Editing a minibinder against a putative response regulator from Desulfuromonadia

Target sequence: MAGTEEITMLLVEDNPDEEFLTRRVLKKFPALSRIDVVKDGVEALRYLTVAENRVPPRFVLLDLKLPRVDGVDVLREMRKREETRDIPVVVLTSSDHERDMEACGKLGAAHFLQKPLDAGRMSEVLNRLGIPARSA

Starting binder: SESEKIVKTLAELFLIFDNGAKDKKQLRKKADEFSKLVKKYYSDKELKNFAGKKIKAKKKNGKIVTYSFSFKDGKLKLTKVEVQ

The predicted pose of the binder on its target:
């Protein structure tokens, strides 16, 4: 049996209650063996760009409303750099700023999800990313 | 203080942009990108205060690099790079 390899994802979320709810859903997917969390756009950029011996995350689950640097600018900076331009980004948003969603689409966001995170929708996204979505 | 936190955030952001620079030309380009980004989030007063500080970073080769910015006419620009 090919083992469940360690898949690391990055969650970018500044609200601890939203982080808790999102983590509960993500833990239903054993393939996501490591969930790293950062709490603002500056921490996200540091995680993604300043890590000489770190394996990049398999994908990023990105809230758009973040302190210091917002999620649209995090995504924009990711697309400018060879080491991060191809990392899939899934936007997780509470609703609806059409302008921000359009900007993220032009910057190549892979998927958009509404808060609160739904396990069925997350399963569909994981399947599209080629990540096993079987619950344990 | 809030003012000190902002200066630290701006320095951290600049060093993130600098991290990929391979030469003076690329460093200037990344510093301009940094300046454009922070104009979106910080007031002229905050950027002027940041420009009054020196930013030090220790590179992998052990060298210490010191960066200085200026803020004039609403523009933040990298003006000095010193290597020790």
């Amino acid at each position: 049996m090919a083992g469940t390899e360690e898949i690391t994802m990055l969650l970018v979320e500044d609200n601890p209650d939203e982080e808790f709810l999102t983590r509960r859903v993500l833990k239903k997917f054993p393939a996501l063996s490591r969930i790293d969390v950062v709490k603002d756009g500056v921490e996200a950029l540091r995680y993604l760009t300043v890590a000489e011996n770190r394996v990049p995350p398999r994908f990023v689950l990105l809230d758009l409303k973040l302190p210091r640097v917002d999620g649209v600018d995090v995504l924009r900076e990711m697309r400018k750099r060879e080491e991060t331009r191809d990392i899939p980004v899934v936007v997780l948003t509470s609703s609806d700023h059409e302008r921000d969603m359009e900007a993220c689409g032009k910057l190549g966001a892979a998927h958009f999800l509404q808060k609160p995170l739904d396990a069925g929708r997350m399963s569909e996204v994981l399947n599209r990313l080629g990540i096993p979505a079987r619950s344990a | 203080s809030e003012s000190e936190k902002i200066v630290k955030t701006l320095a951290e952001l600049f060093l993130i942009f600098d991290n990929g620079a391979k030469d003076k030309k690329q460093l200037r380009k990344k510093a301009d990108e940094f300046s454009k980004l922070v104009k979106k989030y910080y007031s002229d007063k905050e950027l002027k205060n940041f420009a009054g500080k020196k930013i030090k970073a220790k590179k992998k080769n052990g060298k210490i690099v010191t960066y200085s910015f200026s803020f004039k006419d609403g523009k933040l620009k990298l003006t000095k790079v010193e290597v020790q």

All structures and binding outcomes here were predicted by a computer model, and none was measured.

Step 1. L13I+Y41Q made the design less likely to bind, by the model. In the starting binder, L13 on helix 1 rested against target V42, while Y41 on helix 2 lay against target V69 and D73 and hydrogen-bonded to target D70 and D73. The variant could not be placed reliably. Branching nearer the backbone at 13 or losing the ring at 41 could have been responsible, and the starting design remained the current lead.

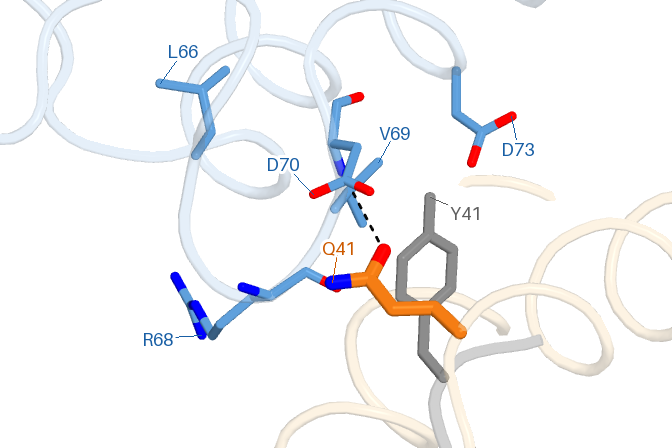
Y41Q beside target R68, V69, D70 and D73, with the old side chain in gray, the new one in orange and target residues in blue. These views use one predicted model apiece and draw its polar contacts as dashes; the text counts only contacts that most of the models share.

Step 2. Y42D was computed to be strongly unfavorable and was dropped. Binder Y42, in a loop, had only grazed target R68, and the variant had no dependable binding position. So faint a contact did not explain so large a loss.

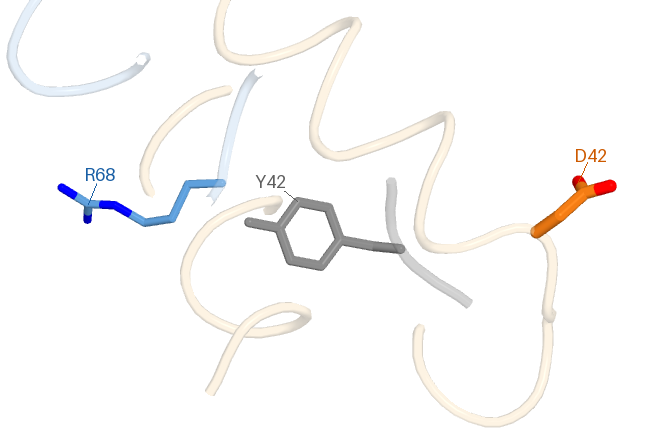
Y42D near target R68, with the variant laid onto the earlier design's pose.

Step 3. With L13D, the model judged binding far less likely and found no convincing arrangement of the two chains. The edit put a charge where leucine had met the nonpolar target V42, and shielding a carboxylate from water there was probably costly. L13 stayed.

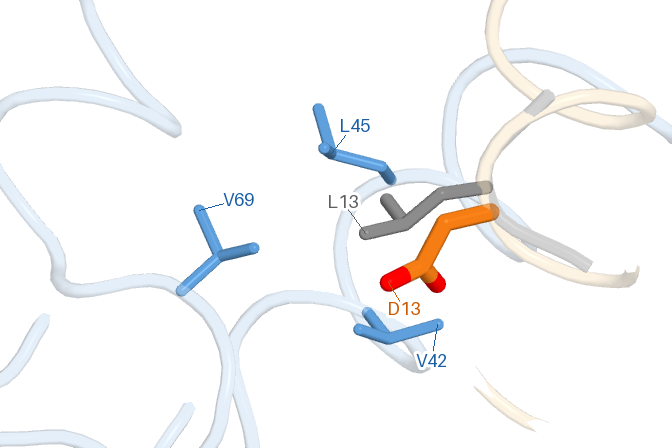
L13D among target V42, L45 and V69, superimposed on the earlier design's pose.

Step 4. L37F was computed to be highly favorable and became the current lead. On helix 2, leucine had touched only target D73, whereas phenylalanine reached target V69, D73 and E77. The broad ring probably covered the valine and the carbon portions of the acidic side chains more fully. A like-charge approach between binder E33 and target E77 also disappeared.

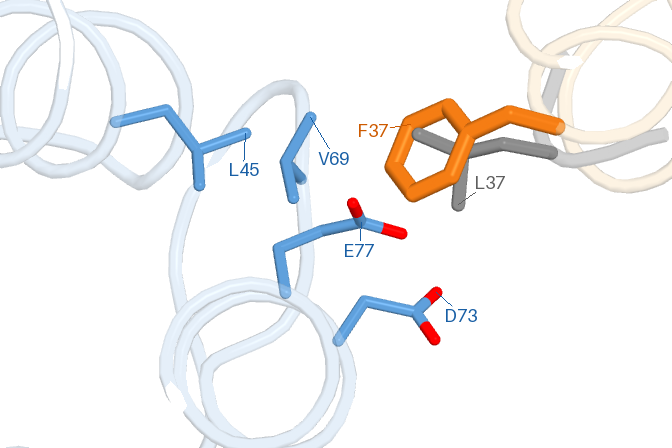
L37F with target L45, V69, D73 and E77.

Step 5. I16V+F37Y left the design much less likely to bind, by the model, and was rejected. Binder I16 on helix 1 had lain against target L45 and R46, and F37 had spanned target V69, D73 and E77. No reliable complex emerged. Valine may have fallen short of its partners, or the added hydroxyl may have crowded the ring's site, but the two effects could not be separated.

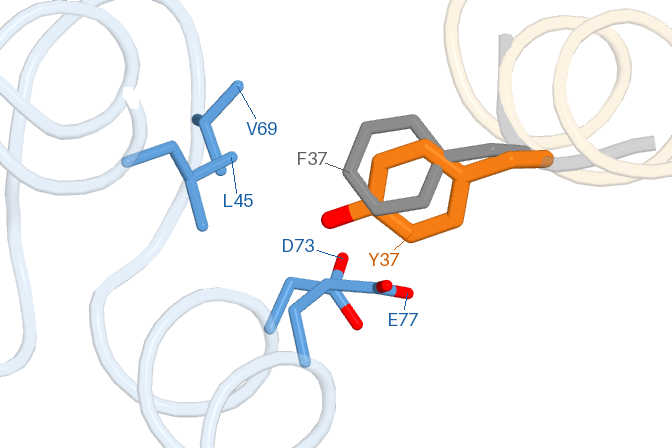
F37Y overlaid on the earlier design's pose, near target L45, V69, D73 and E77.

Step 6. Y42F proved strongly unfavorable in the calculation, so the tyrosine stayed. Neither ring held a steady contact with the target. Elsewhere, binder I16 gained target V50 and binder L13 lost target V69. These small shifts did not clearly account for the result, although the hydroxyl may have helped the binder hold its own shape.

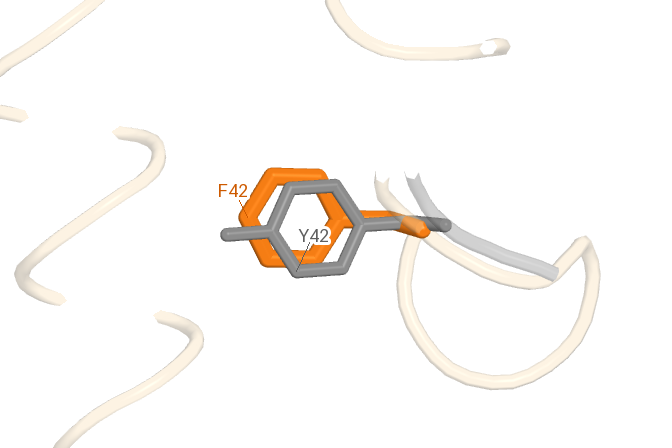
Y42F, with no target residue close enough to be drawn.

Step 7. For F37K+Y41M, the computed effect was very unfavorable, and neither edit was kept. The pair removed both helix 2 rings that lay on target V69 and D73, along with the tyrosine's hydrogen bonds to target D73 and the backbone of D70. The model could not settle on a placement. Lysine might have complemented the nearby acids, but two flexible chains apparently could not stand in for the rings.

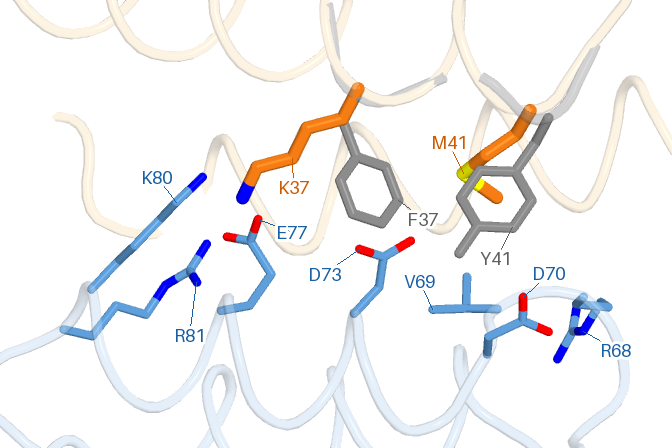
F37K+Y41M laid onto the earlier design's pose, with target residues including R68, V69, D70, D73 and E77.

Step 8. S68T was computed to be essentially neutral. This binder position, on strand 2, had no lasting contact with the target as either serine or threonine, consistent with the lack of effect. The current lead kept its serine.

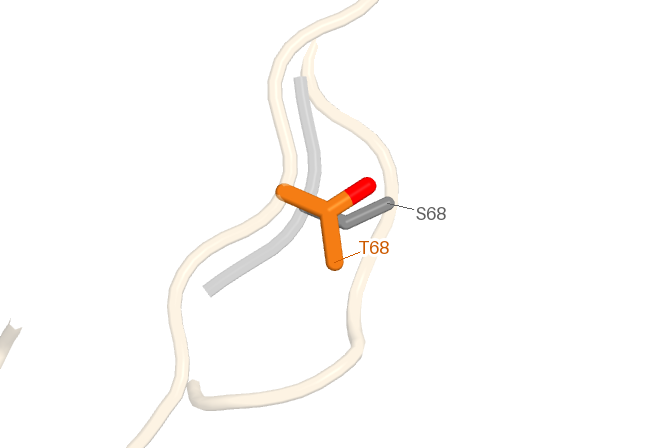
S68T, with no target residue within drawing range.

Step 9. T9D+Y41R made binding more likely, by the model, and both edits entered the current lead. On helix 1, T9 had touched and hydrogen-bonded to target R68, whereas D9 lay against target V42, close to the like charge of target D40. R41 gave up the tyrosine's contacts with target V69 and D70, leaned on target R68 and formed a salt bridge with target D73, though it came near the positive target R76.

The binder also shifted on the target. Its K5 gained salt bridges to target D40 and E43, and the backbone of its I16 hydrogen-bonded to target R81. Three binder-to-target contacts were lost: E12 to R68, I16 to R46 and F17 to E77. The new charge pairs plausibly outweighed these losses, but neither edit could be credited alone.

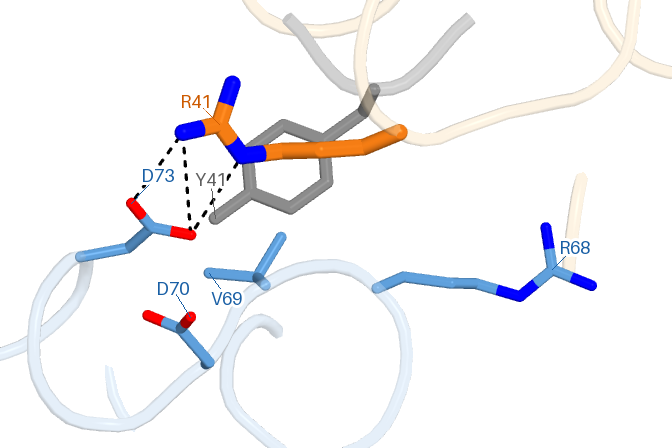
Y41R beside target R68, V69, D70 and D73.

Step 10. D9Y+I16V was computed to be markedly unfavorable and was discarded. Binder D9 had sat against target V42, and I16 against target L45 with its backbone bonded to target R81. The variant had no trustworthy pose. This was the second large loss involving I16V, which suggested that the longer side chain mattered, though a bulky ring at 9 could also have been the cause.

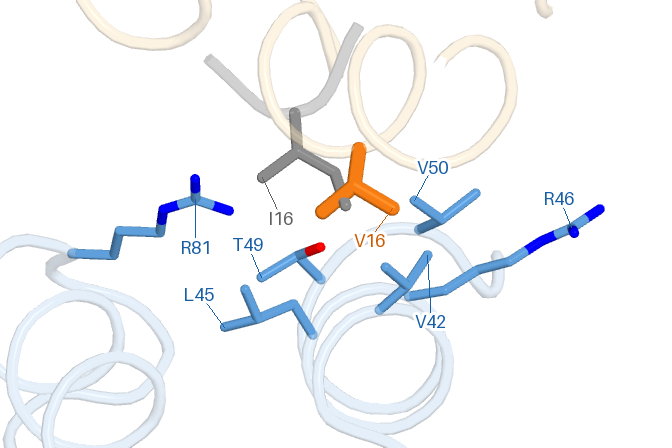
I16V among target V42, L45, R46, T49, V50 and R81.

Step 11. After R41A, the design was less likely to bind in the model, so arginine was retained. Alanine still touched target R68 and made a backbone hydrogen bond to it, but the position lost its salt bridge to target D73. Binder K40 picked up that acid, and binder F17 and F37 gained contact with target E77, while binder K5 lost target E43. The replacements apparently fell short, which supported a role for the long, positive side chain at 41.

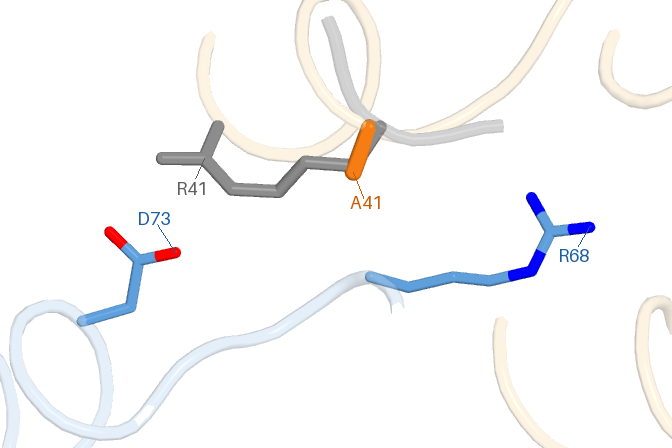
R41A with target R68 and D73.

Step 12. D9L came out as strongly unfavorable in the computation and was set aside. Leucine kept the contact with target V42 and removed the like-charge approach to target D40, and binder I16 regained target R46. However, binder K5 lost its salt bridges to target D40 and E43, and binder L13 lost target V69. A small polar residue at 9 may have let helix 1 sit where those contacts could form.

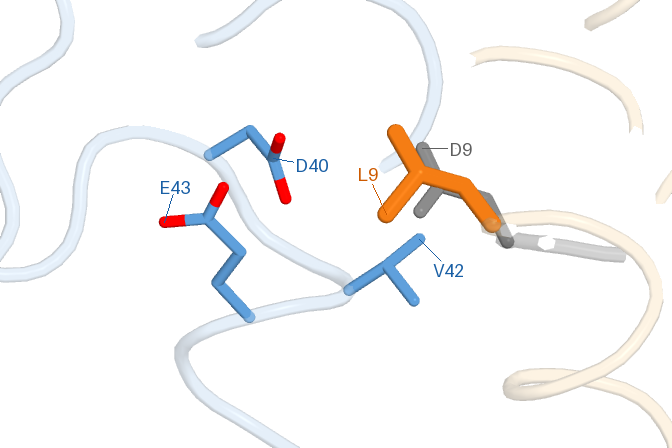
D9L near target D40, V42 and E43.

Step 13. L13Y made the binder far less likely to bind, according to the model, and was not adopted. Leucine had fitted against target V42 and V69, whereas the tyrosine variant could not be positioned with confidence. The space by the two valines may have been too tight for a ring.

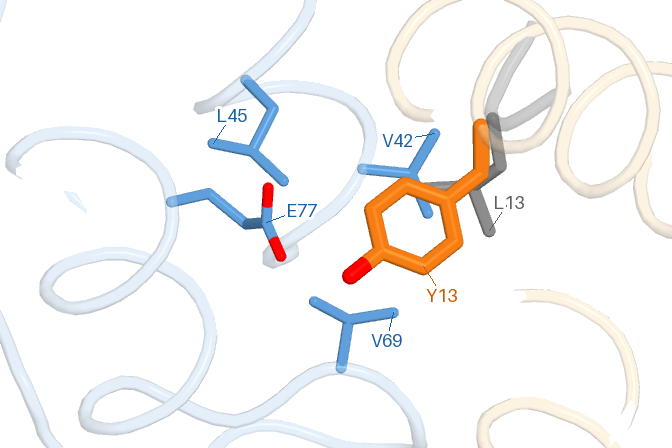
L13Y among target V42, L45, V69 and E77.

Step 14. E12S+D18V was computed to be favorable, and the pair joined the current lead. On helix 1, E12 had lain against target R46 and formed a salt bridge with it. The shorter S12 hydrogen-bonded to that arginine, and binder D9 took over the salt bridge, so the arginine now had two polar partners. Binder position 18 had no steady target contact before or after, so any contribution from valine was probably indirect. The gain could not be assigned to one edit.

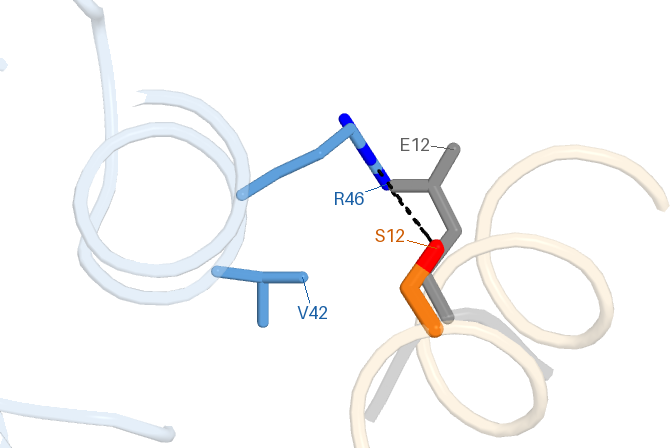
E12S beside target V42 and R46.

Step 15. The model rated L13F as much less likely to bind, and leucine stayed. L13 had rested on target V42, but the phenylalanine variant yielded no reliable complex. Since this ring lacked tyrosine's hydroxyl and also lost heavily, size and shape seemed to matter at 13 as well as nonpolar character.

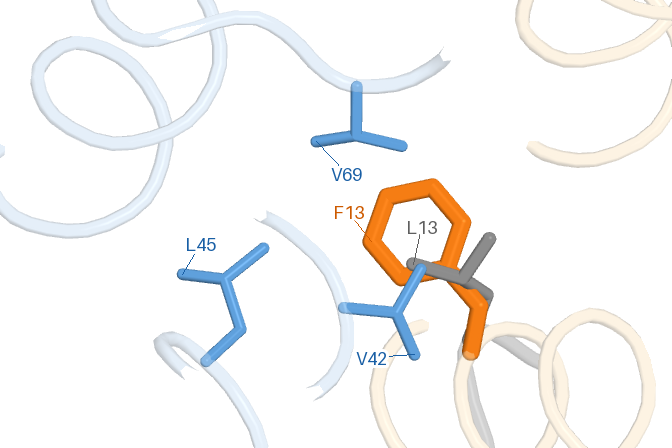
L13F among target V42, L45 and V69.

Step 16. I16Y+Y42E was computed to be highly unfavorable and was rejected. In the current lead, I16 touched target L45 and bonded through its backbone to target R81, while binder Y42 lay against target R68. The variant's placement was uncertain. A ring at 16 may have been too bulky, but the earlier large losses on replacing Y42 made that edit an equally plausible cause.

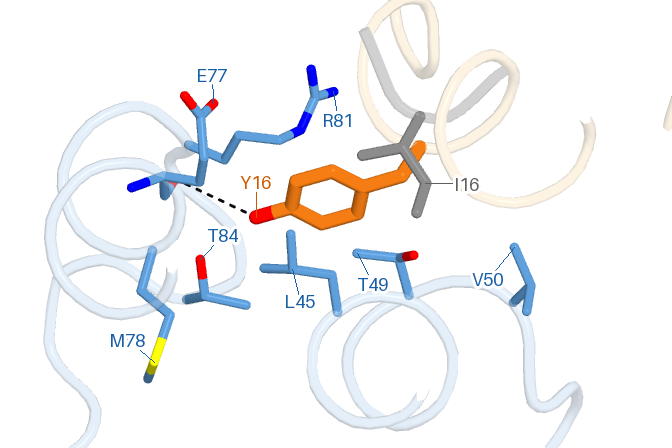
I16Y with target residues including L45, T49, V50 and R81.

The best design overall came from step 14 and carried T9D+E12S+D18V+L37F+Y41R. By the model, it was far more likely to bind than the starting design, and its interface was predicted with confidence.

Final binder: SESEKIVKDLASLFLIFVNGAKDKKQLRKKADEFSKFVKKRYSDKELKNFAGKKIKAKKKNGKIVTYSFSFKDGKLKLTKVEVQ

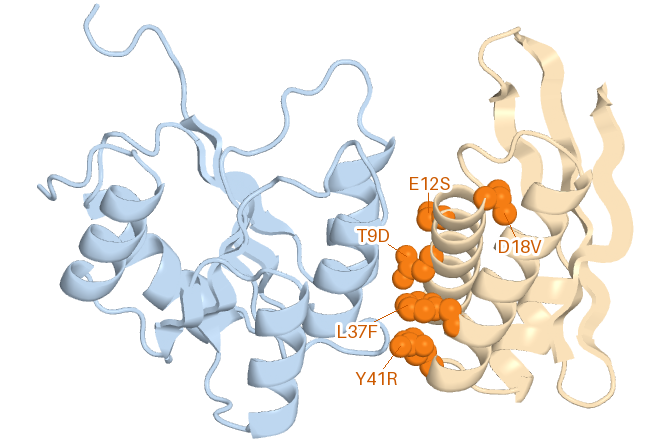
The whole final complex, with the target in pale blue, the binder in pale orange and side chains that differ from the start as orange spheres.

Against this target, the predictions favored a closely fitted nonpolar center: binder L13 on target V42, I16 on target L45, and F37 across target V69 and D73, with F17 against target E77. Phenylalanine at 37 gave the only large gain from a single edit. Position 13 was best as leucine, with a charge or an aromatic ring strongly disfavored. Isoleucine appeared preferable at 16, although its replacements were only tested alongside other edits.

Around that center, the predictions favored complementary polar groups. Binder K5 and R41 supplied positive charges for target D40 and D73, the small polar D9 and S12 engaged target R46, and binder E46 paired with target R68. Binder Y42 also rested on that arginine, and every design that replaced it fared far worse, for reasons the contacts left unclear. Other changes to avoid, by the model, were a larger nonpolar residue at 9, alanine in place of R41, and probably a hydroxyl or a charge at 37.